The starting design is an antibody Fv modeled against ribosome-associated translation inhibitor RaiA from Bacteroidota. Nothing here is measured: every structure and every effect on binding is a prediction.

Target: MNVQIQTVHFDADSKLIDHVNKKIQKLNTFYDRIVSVDVFLKLDNFAHQIKDKTAEIRVRIPRQDLFVKHESKSFEESFDLAFDSLVNQVKRKKEKKFQ

Starting design, numbered sequentially along each chain: VH: QVQLVQSGAEVKKPGASVKVSCKAFGYTFTRSDIHWVRQAPGQGLEWVGWIYPGSGNTNYAQKFQGRVTMTRDTSISTAYMELSRLRSDDTAVYYCARGSADPYLIDVLEYWGQGTMVTVSS VL: DIQMTQSPSSVSASVGDRVTIACRASQSIDDYLNWYQQRPGKAPQLLIYAASTLQSGVPSRFSGSGSGTDFTLTINSLQPEDFATYYCQQTYDYPLTFGGGTKLEIK

Folding the sequences together gives this model.
Amino acid sequence: MNVQIQTVHFDADSKLIDHVNKKIQKLNTFYDRIVSVDVFLKLDNFAHQIKDKTAEIRVRIPRQDLFVKHESKSFEESFDLAFDSLVNQVKRKKEKKFQ
Amino acid sequence: QVQLVQSGAEVKKPGASVKVSCKAFGYTFTRSDIHWVRQAPGQGLEWVGWIYPGSGNTNYAQKFQGRVTMTRDTSISTAYMELSRLRSDDTAVYYCARGSADPYLIDVLEYWGQGTMVTVSS
Amino acid sequence: DIQMTQSPSSVSASVGDRVTIACRASQSIDDYLNWYQQRPGKAPQLLIYAASTLQSGVPSRFSGSGSGTDFTLTINSLQPEDFATYYCQQTYDYPLTFGGGTKLEIK
């Protein structure tokens, strides 16, 4: 499982990156055919926007991409919410024959 | 119009490396995979791998693992495939192709570059 | 790896003929099967995806059928531009694999 984490318009500290990596590694416990995971952490520079920290997660499995996105005031919160949505999608793919 | 334009033909000696480029036009480069497929003279098609330009993440056929490196430069919408430790049976036309933007059809190769001939000879 | 076997490897036919080309997968691939046409000296072009869905702009004389392991490409009423090599490709699992090709020649 190949994992890429990108940050856009900010520098992530090591604690945030470690949190993301730990959570993504647990994704294999829900589905074992994951090819790659892309995580995008983006700071939105629009004026007056309170929820300016976006987490996007793209997961490649055989035959399909899964994509989730969440935004909030915190990168950790945005990632955790996106990750929970992703886990639900991955579990639903496992319940259907996907091979 | 979607278009993929590849670099010109290359002649290499065994043991060298080659880097082929693929410049993309007419779509959002970062949102679709670029696949690399090769064809030896008079032979069929062989999948090498893909790169997702949005992240730089890659997936290689095991046969090429350790010898192929796929990269991209998003500022010029260009993907690259580098193949190292060349041998005579790497002589082929190398194609880039764009995968579908549809998440259920991601490996359908809708648009192809013109191909780049790489000749490996002593 | 999923192996794709095409037959025949070549076929000679005349303009107006009906031709069928077979593709067999080494395991079930559901409908994750594409067909490509390659004219001499040119890049491949997508004809059919998901076993039976015609790509936009492909003439209706082309059709695909099958699911699981056995697939066919049919060309009704061959035209001069149809003399080419045809490849099937599975997209069910990595590595993506192609059939060996079927060369369609003028008789």

Heavy-chain CDR-H2 lies against the target's strands around N2, Q6 and D38, while heavy-chain D33 pairs with target R58 and R60. CDR-H3 and light-chain tyrosines gather around the target loop bearing R63. Each mutant is built on and compared with the current lead, initially this design.

Owing to light-chain Y32->E + Y92->L, the complex is predicted to weaken sharply. Both tyrosines rest against target R63, and the mutant has no reliable pose. Aromatic rings may cradle this arginine better than glutamate and leucine, despite glutamate's complementary charge.

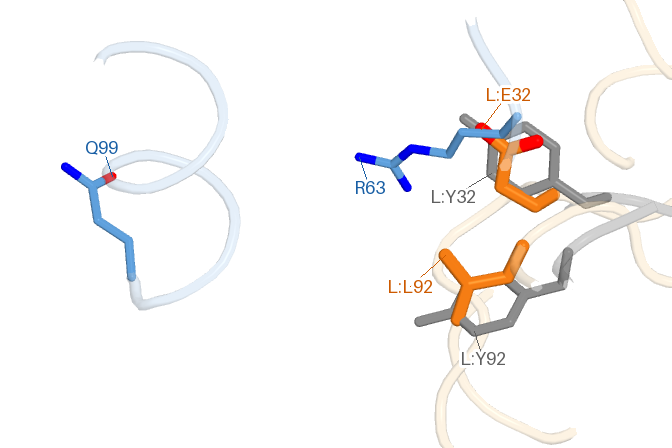
Light-chain Y32->E + Y92->L, with old side chains gray, new ones orange, and target R63 and Q99 blue. These views use one predicted model apiece and draw its polar contacts as dashes; the text counts only contacts that most of the models share.

The heavy-chain D33->W + light-chain Y94->L variant loses much of its predicted affinity. The aspartate's salt bridges and the tyrosine's hydrogen bond converge on target R60. Neither hydrophobic replacement offers that chemistry, which may explain why no convincing pose emerges.

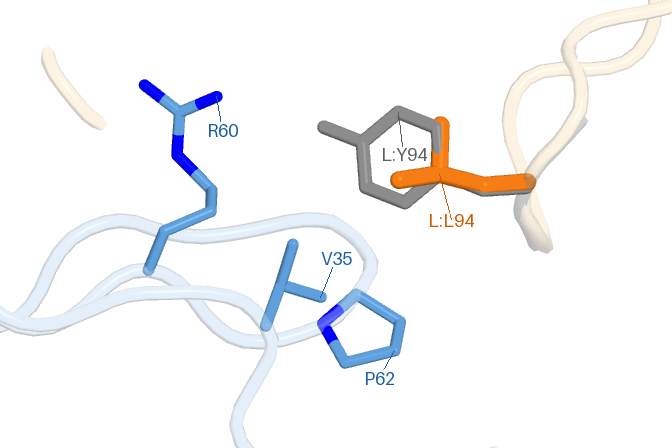
Light-chain Y94->L overlaid on the lead's pose, with target V35, R60 and P62.

When heavy-chain D33->Q + light-chain T91->E is modeled, the complex is strongly destabilized. Its geometry is uncertain, but glutamine removes the charge facing target R58 and R60. An acid at light-chain 91, where threonine only grazes target R63, apparently cannot compensate.

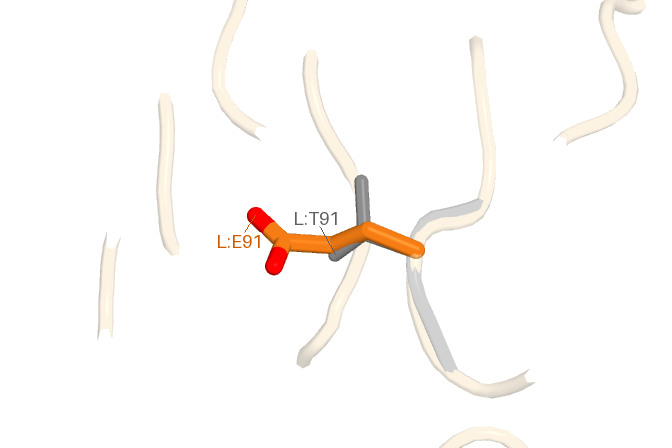
Light-chain T91->E overlaid on the lead's pose.

With heavy-chain S55->R, the modeled complex weakens greatly. Serine fits against target D38 and F40, hydrogen-bonding to the former. Arginine could in principle pair with that acid, yet no dependable pose results, suggesting too little room.

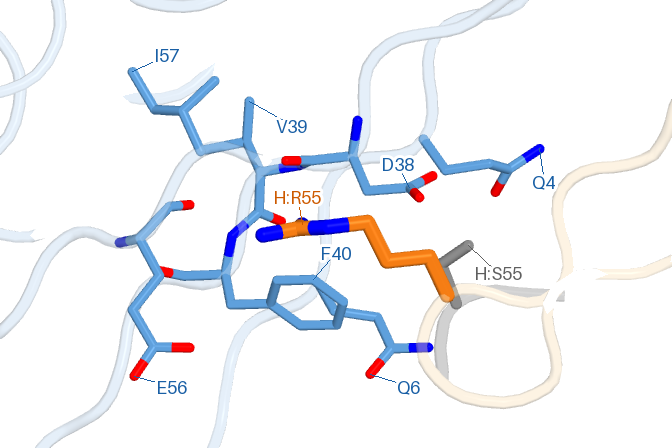
Heavy-chain S55->R overlaid on the lead's pose, near target Q6, D38 and F40.

The heavy-chain R31->F + D33->E mutant suffers a large loss of predicted affinity and cannot be placed reliably. Phenylalanine removes a like charge near target K42, while glutamate retains the charge facing target R58 and R60. The longer acid may misalign the salt bridges, though either replacement could be responsible.

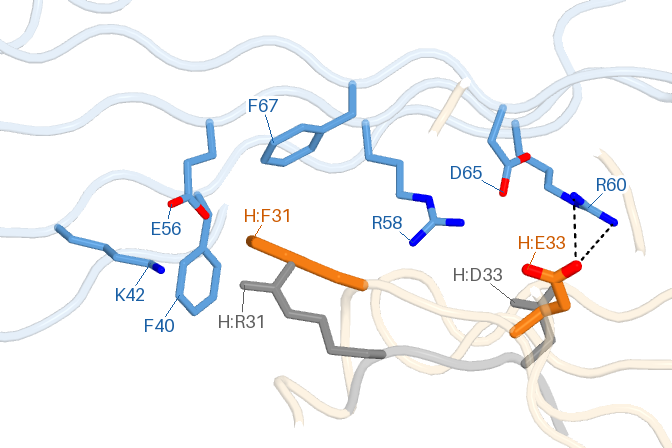
Heavy-chain R31->F + D33->E with target K42, R58 and R60.

Modeling heavy-chain S55->T + N57->Y severely destabilizes the complex, leaving its arrangement unclear. Both original residues hydrogen-bond to target D38, and the asparagine also bonds to the backbone of target N2 and V37. The added bulk probably disrupts this compact network.

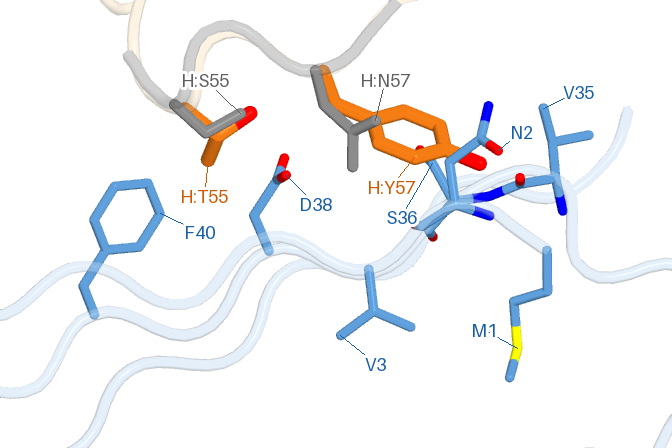
Heavy-chain S55->T + N57->Y overlaid on the lead's pose, near target N2, D38 and F40.

Owing to heavy-chain W50->Q + heavy-chain T58->Q + light-chain Y92->E, the predicted complex becomes far weaker, with no settled pose. The threonine bonds to target N2 through its backbone, which glutamine retains, so losing the rings against target R60 and R63 seems the likelier cause.

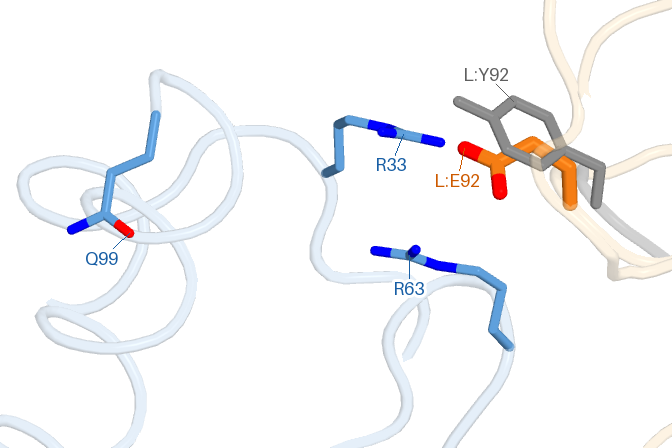
Light-chain Y92->E with target R33, R63 and Q99.

The heavy-chain D33->W + light-chain Y32->A + light-chain Y92->Q variant drops steeply in computed affinity. It gives up the acid facing target R58 and R60 and the rings beside target R63, plausibly why it finds no clear placement. The starting design remains the current lead.

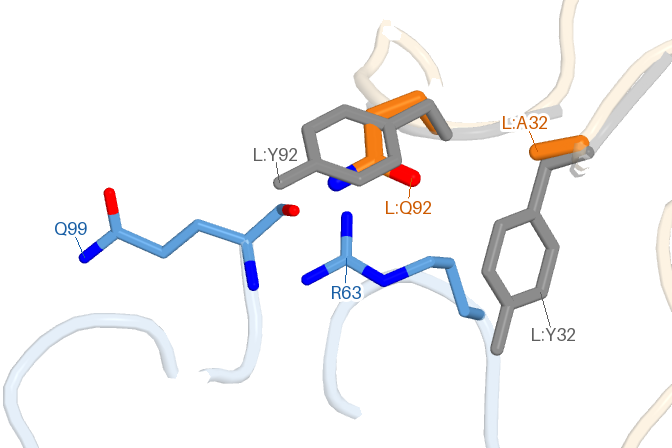
Light-chain Y32->A + Y92->Q overlaid on the lead's pose, with target R63 and Q99.

When heavy-chain G54->A + L105->N is modeled, the complex is stabilized. Alanine trades a backbone hydrogen bond to target Q6 for glancing contact with Q6 and F40, while heavy-chain 105 makes no lasting contact before or after. Elsewhere, heavy-chain Y52 settles against target D38, and heavy-chain R31 no longer sits near target K42. These indirect shifts may explain the gain, but neither replacement can be credited alone. Both enter the current lead.

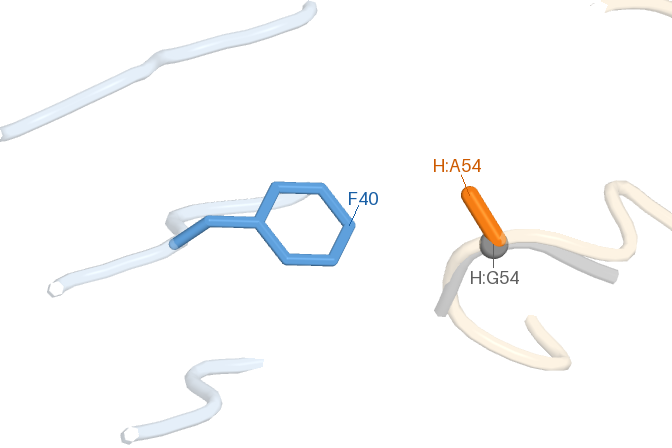
Heavy-chain G54->A with target F40.

With heavy-chain I106->E + light-chain Y32->R, the complex is expected to weaken greatly, and its pose becomes uncertain. Isoleucine nestles among target R60, R63, Q64 and D65. Glutamate may be poorly accommodated there, while the new arginine could repel target R63.

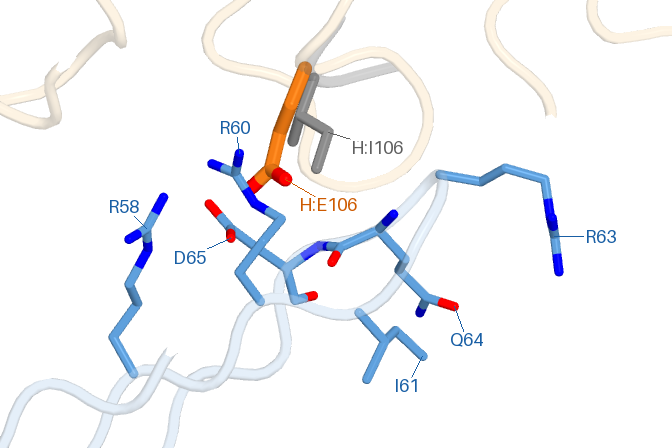
Heavy-chain I106->E overlaid on the lead's pose, near target R60, R63, Q64 and D65.

The heavy-chain I106->P variant gains predicted affinity. Proline keeps the packing against target R60, R63 and Q64 but gives up D65, and neighboring heavy-chain D107 acquires a salt bridge to target R60. Proline restricts the backbone and may hold CDR-H3 in a shape that presents this acid. The mutant becomes the current lead.

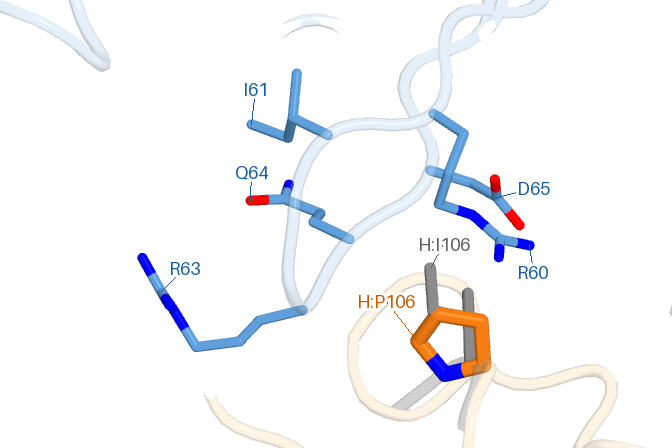
Heavy-chain I106->P with target R60, R63, Q64 and D65.

Modeling heavy-chain Y104->D + heavy-chain N105->L + light-chain T91->R stabilizes the complex. Aspartate replaces packing against target Q64 with a hydrogen bond, and the backbone of heavy-chain P103 now bonds to that glutamine too. Arginine reaches far enough to hydrogen-bond to the backbone of target R63, a residue threonine only brushes. The restored leucine makes no persistent contact, whereas asparagine skims target R63. The new hydrogen bonds probably contribute, and all three replacements carry forward.

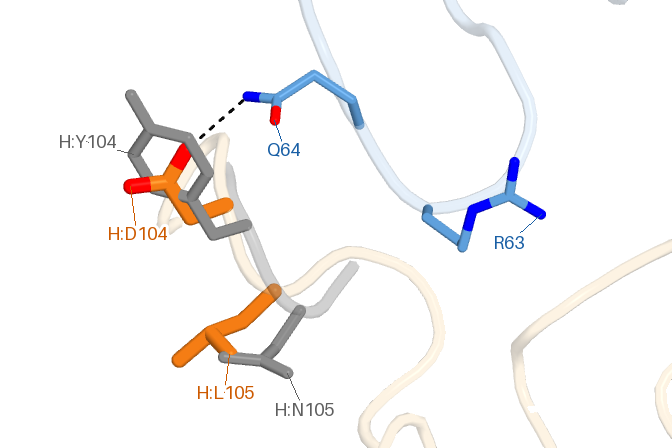
Heavy-chain Y104->D + N105->L with target R63 and Q64.

With heavy-chain D104->E + light-chain Y32->F, the predicted complex stays about as stable as before. Glutamate keeps the bond to target Q64 and adds a salt bridge to target K93, without evident net benefit. Phenylalanine still lies against target R63, suggesting that the ring matters more than the hydroxyl. Neither replacement is kept.

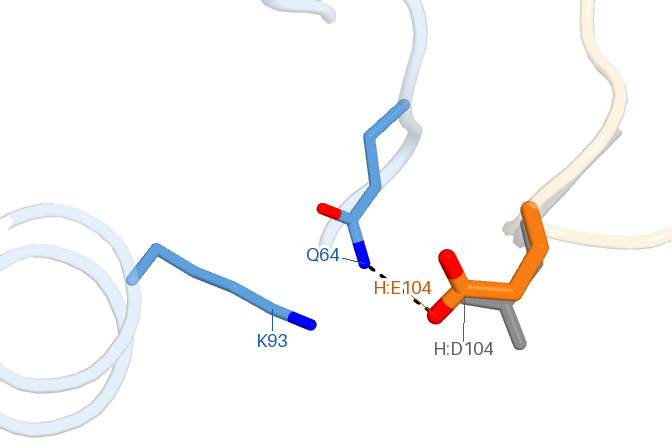
Heavy-chain D104->E with target Q64 and K93.

The heavy-chain R31->K variant roughly keeps its predicted affinity. Neither side chain consistently touches the target, so this conservative replacement presumably has little to disturb. The current lead stands.

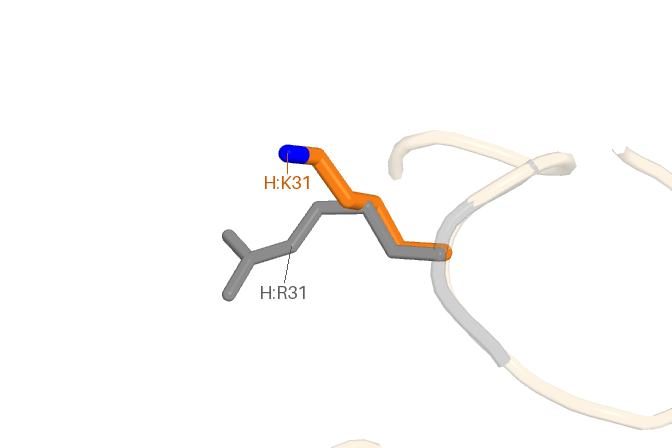
A close-up of heavy-chain R31->K.

When heavy-chain S55->K + heavy-chain G56->T + light-chain R91->G is modeled, the complex is greatly destabilized and has no trustworthy pose. The larger CDR-H2 residues may crowd target Q6, D38 and F40, while glycine removes the side chain that bonds to the backbone of target R63.

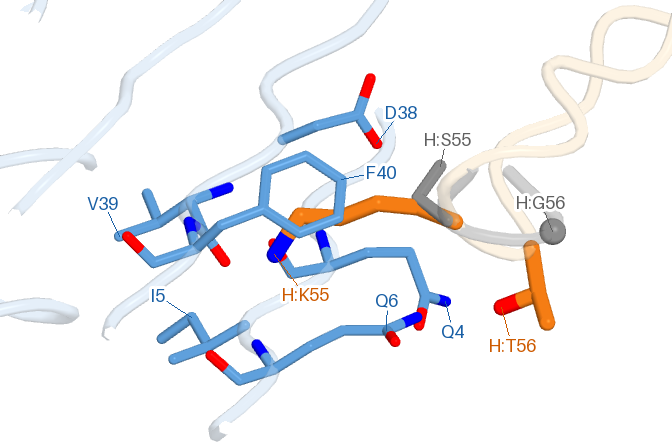
Heavy-chain S55->K + G56->T overlaid on the lead's pose, near target Q6, D38 and F40.

Owing to heavy-chain N57->K, the computed complex weakens sharply. Lysine hydrogen-bonds to target N2 and touches S36, but loses asparagine's bonds to target D38 and the backbone of N2 and V37. Heavy-chain Y52, T58 and P103 also lose contacts, although heavy-chain S55 gains a backbone bond to target Q4. A short amide that both donates and accepts hydrogen bonds appears to suit these strands better than a long amine.

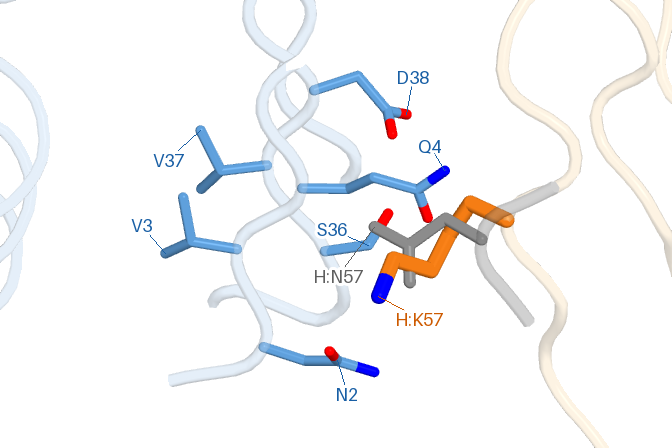
Heavy-chain N57->K with target N2, S36, V37 and D38.

The best design overall carries heavy-chain G54->A + Y104->D + I106->P and light-chain T91->R, and is predicted to bind far better than the start.

Final design: VH: QVQLVQSGAEVKKPGASVKVSCKAFGYTFTRSDIHWVRQAPGQGLEWVGWIYPASGNTNYAQKFQGRVTMTRDTSISTAYMELSRLRSDDTAVYYCARGSADPDLPDVLEYWGQGTMVTVSS VL: DIQMTQSPSSVSASVGDRVTIACRASQSIDDYLNWYQQRPGKAPQLLIYAASTLQSGVPSRFSGSGSGTDFTLTINSLQPEDFATYYCQQRYDYPLTFGGGTKLEIK

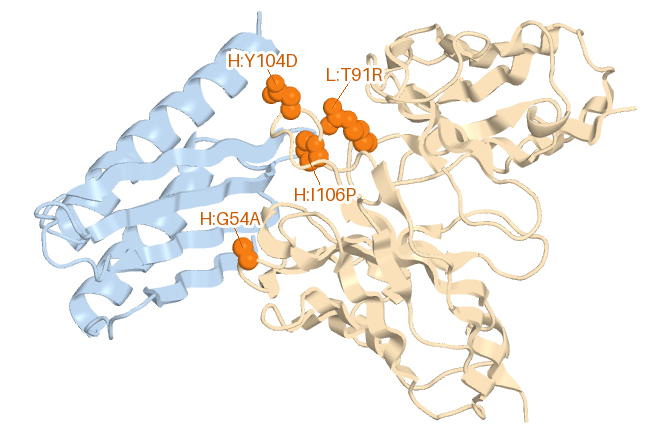
The final complex, with the target pale blue, the binder pale orange, and side chains differing from the start as orange spheres.

Against the target's strands, the predictions favor compact polar residues: heavy-chain S55 and N57 around target D38, with a small heavy-chain A54 beside target F40. Around target R60 they favor short acids, heavy-chain D33 and D107, together with the rings of heavy-chain W50 and light-chain Y94. At target R63 and Q64 they favor aromatics at light-chain 32 and 92, proline at heavy-chain 106, and hydrogen-bonding side chains at heavy-chain 104 and light-chain 91, though several of these preferences rest on combined replacements. They argue against long basic residues at heavy-chain 55 or 57, altering heavy-chain D33, and exchanging rings for acids simply because a target arginine is nearby.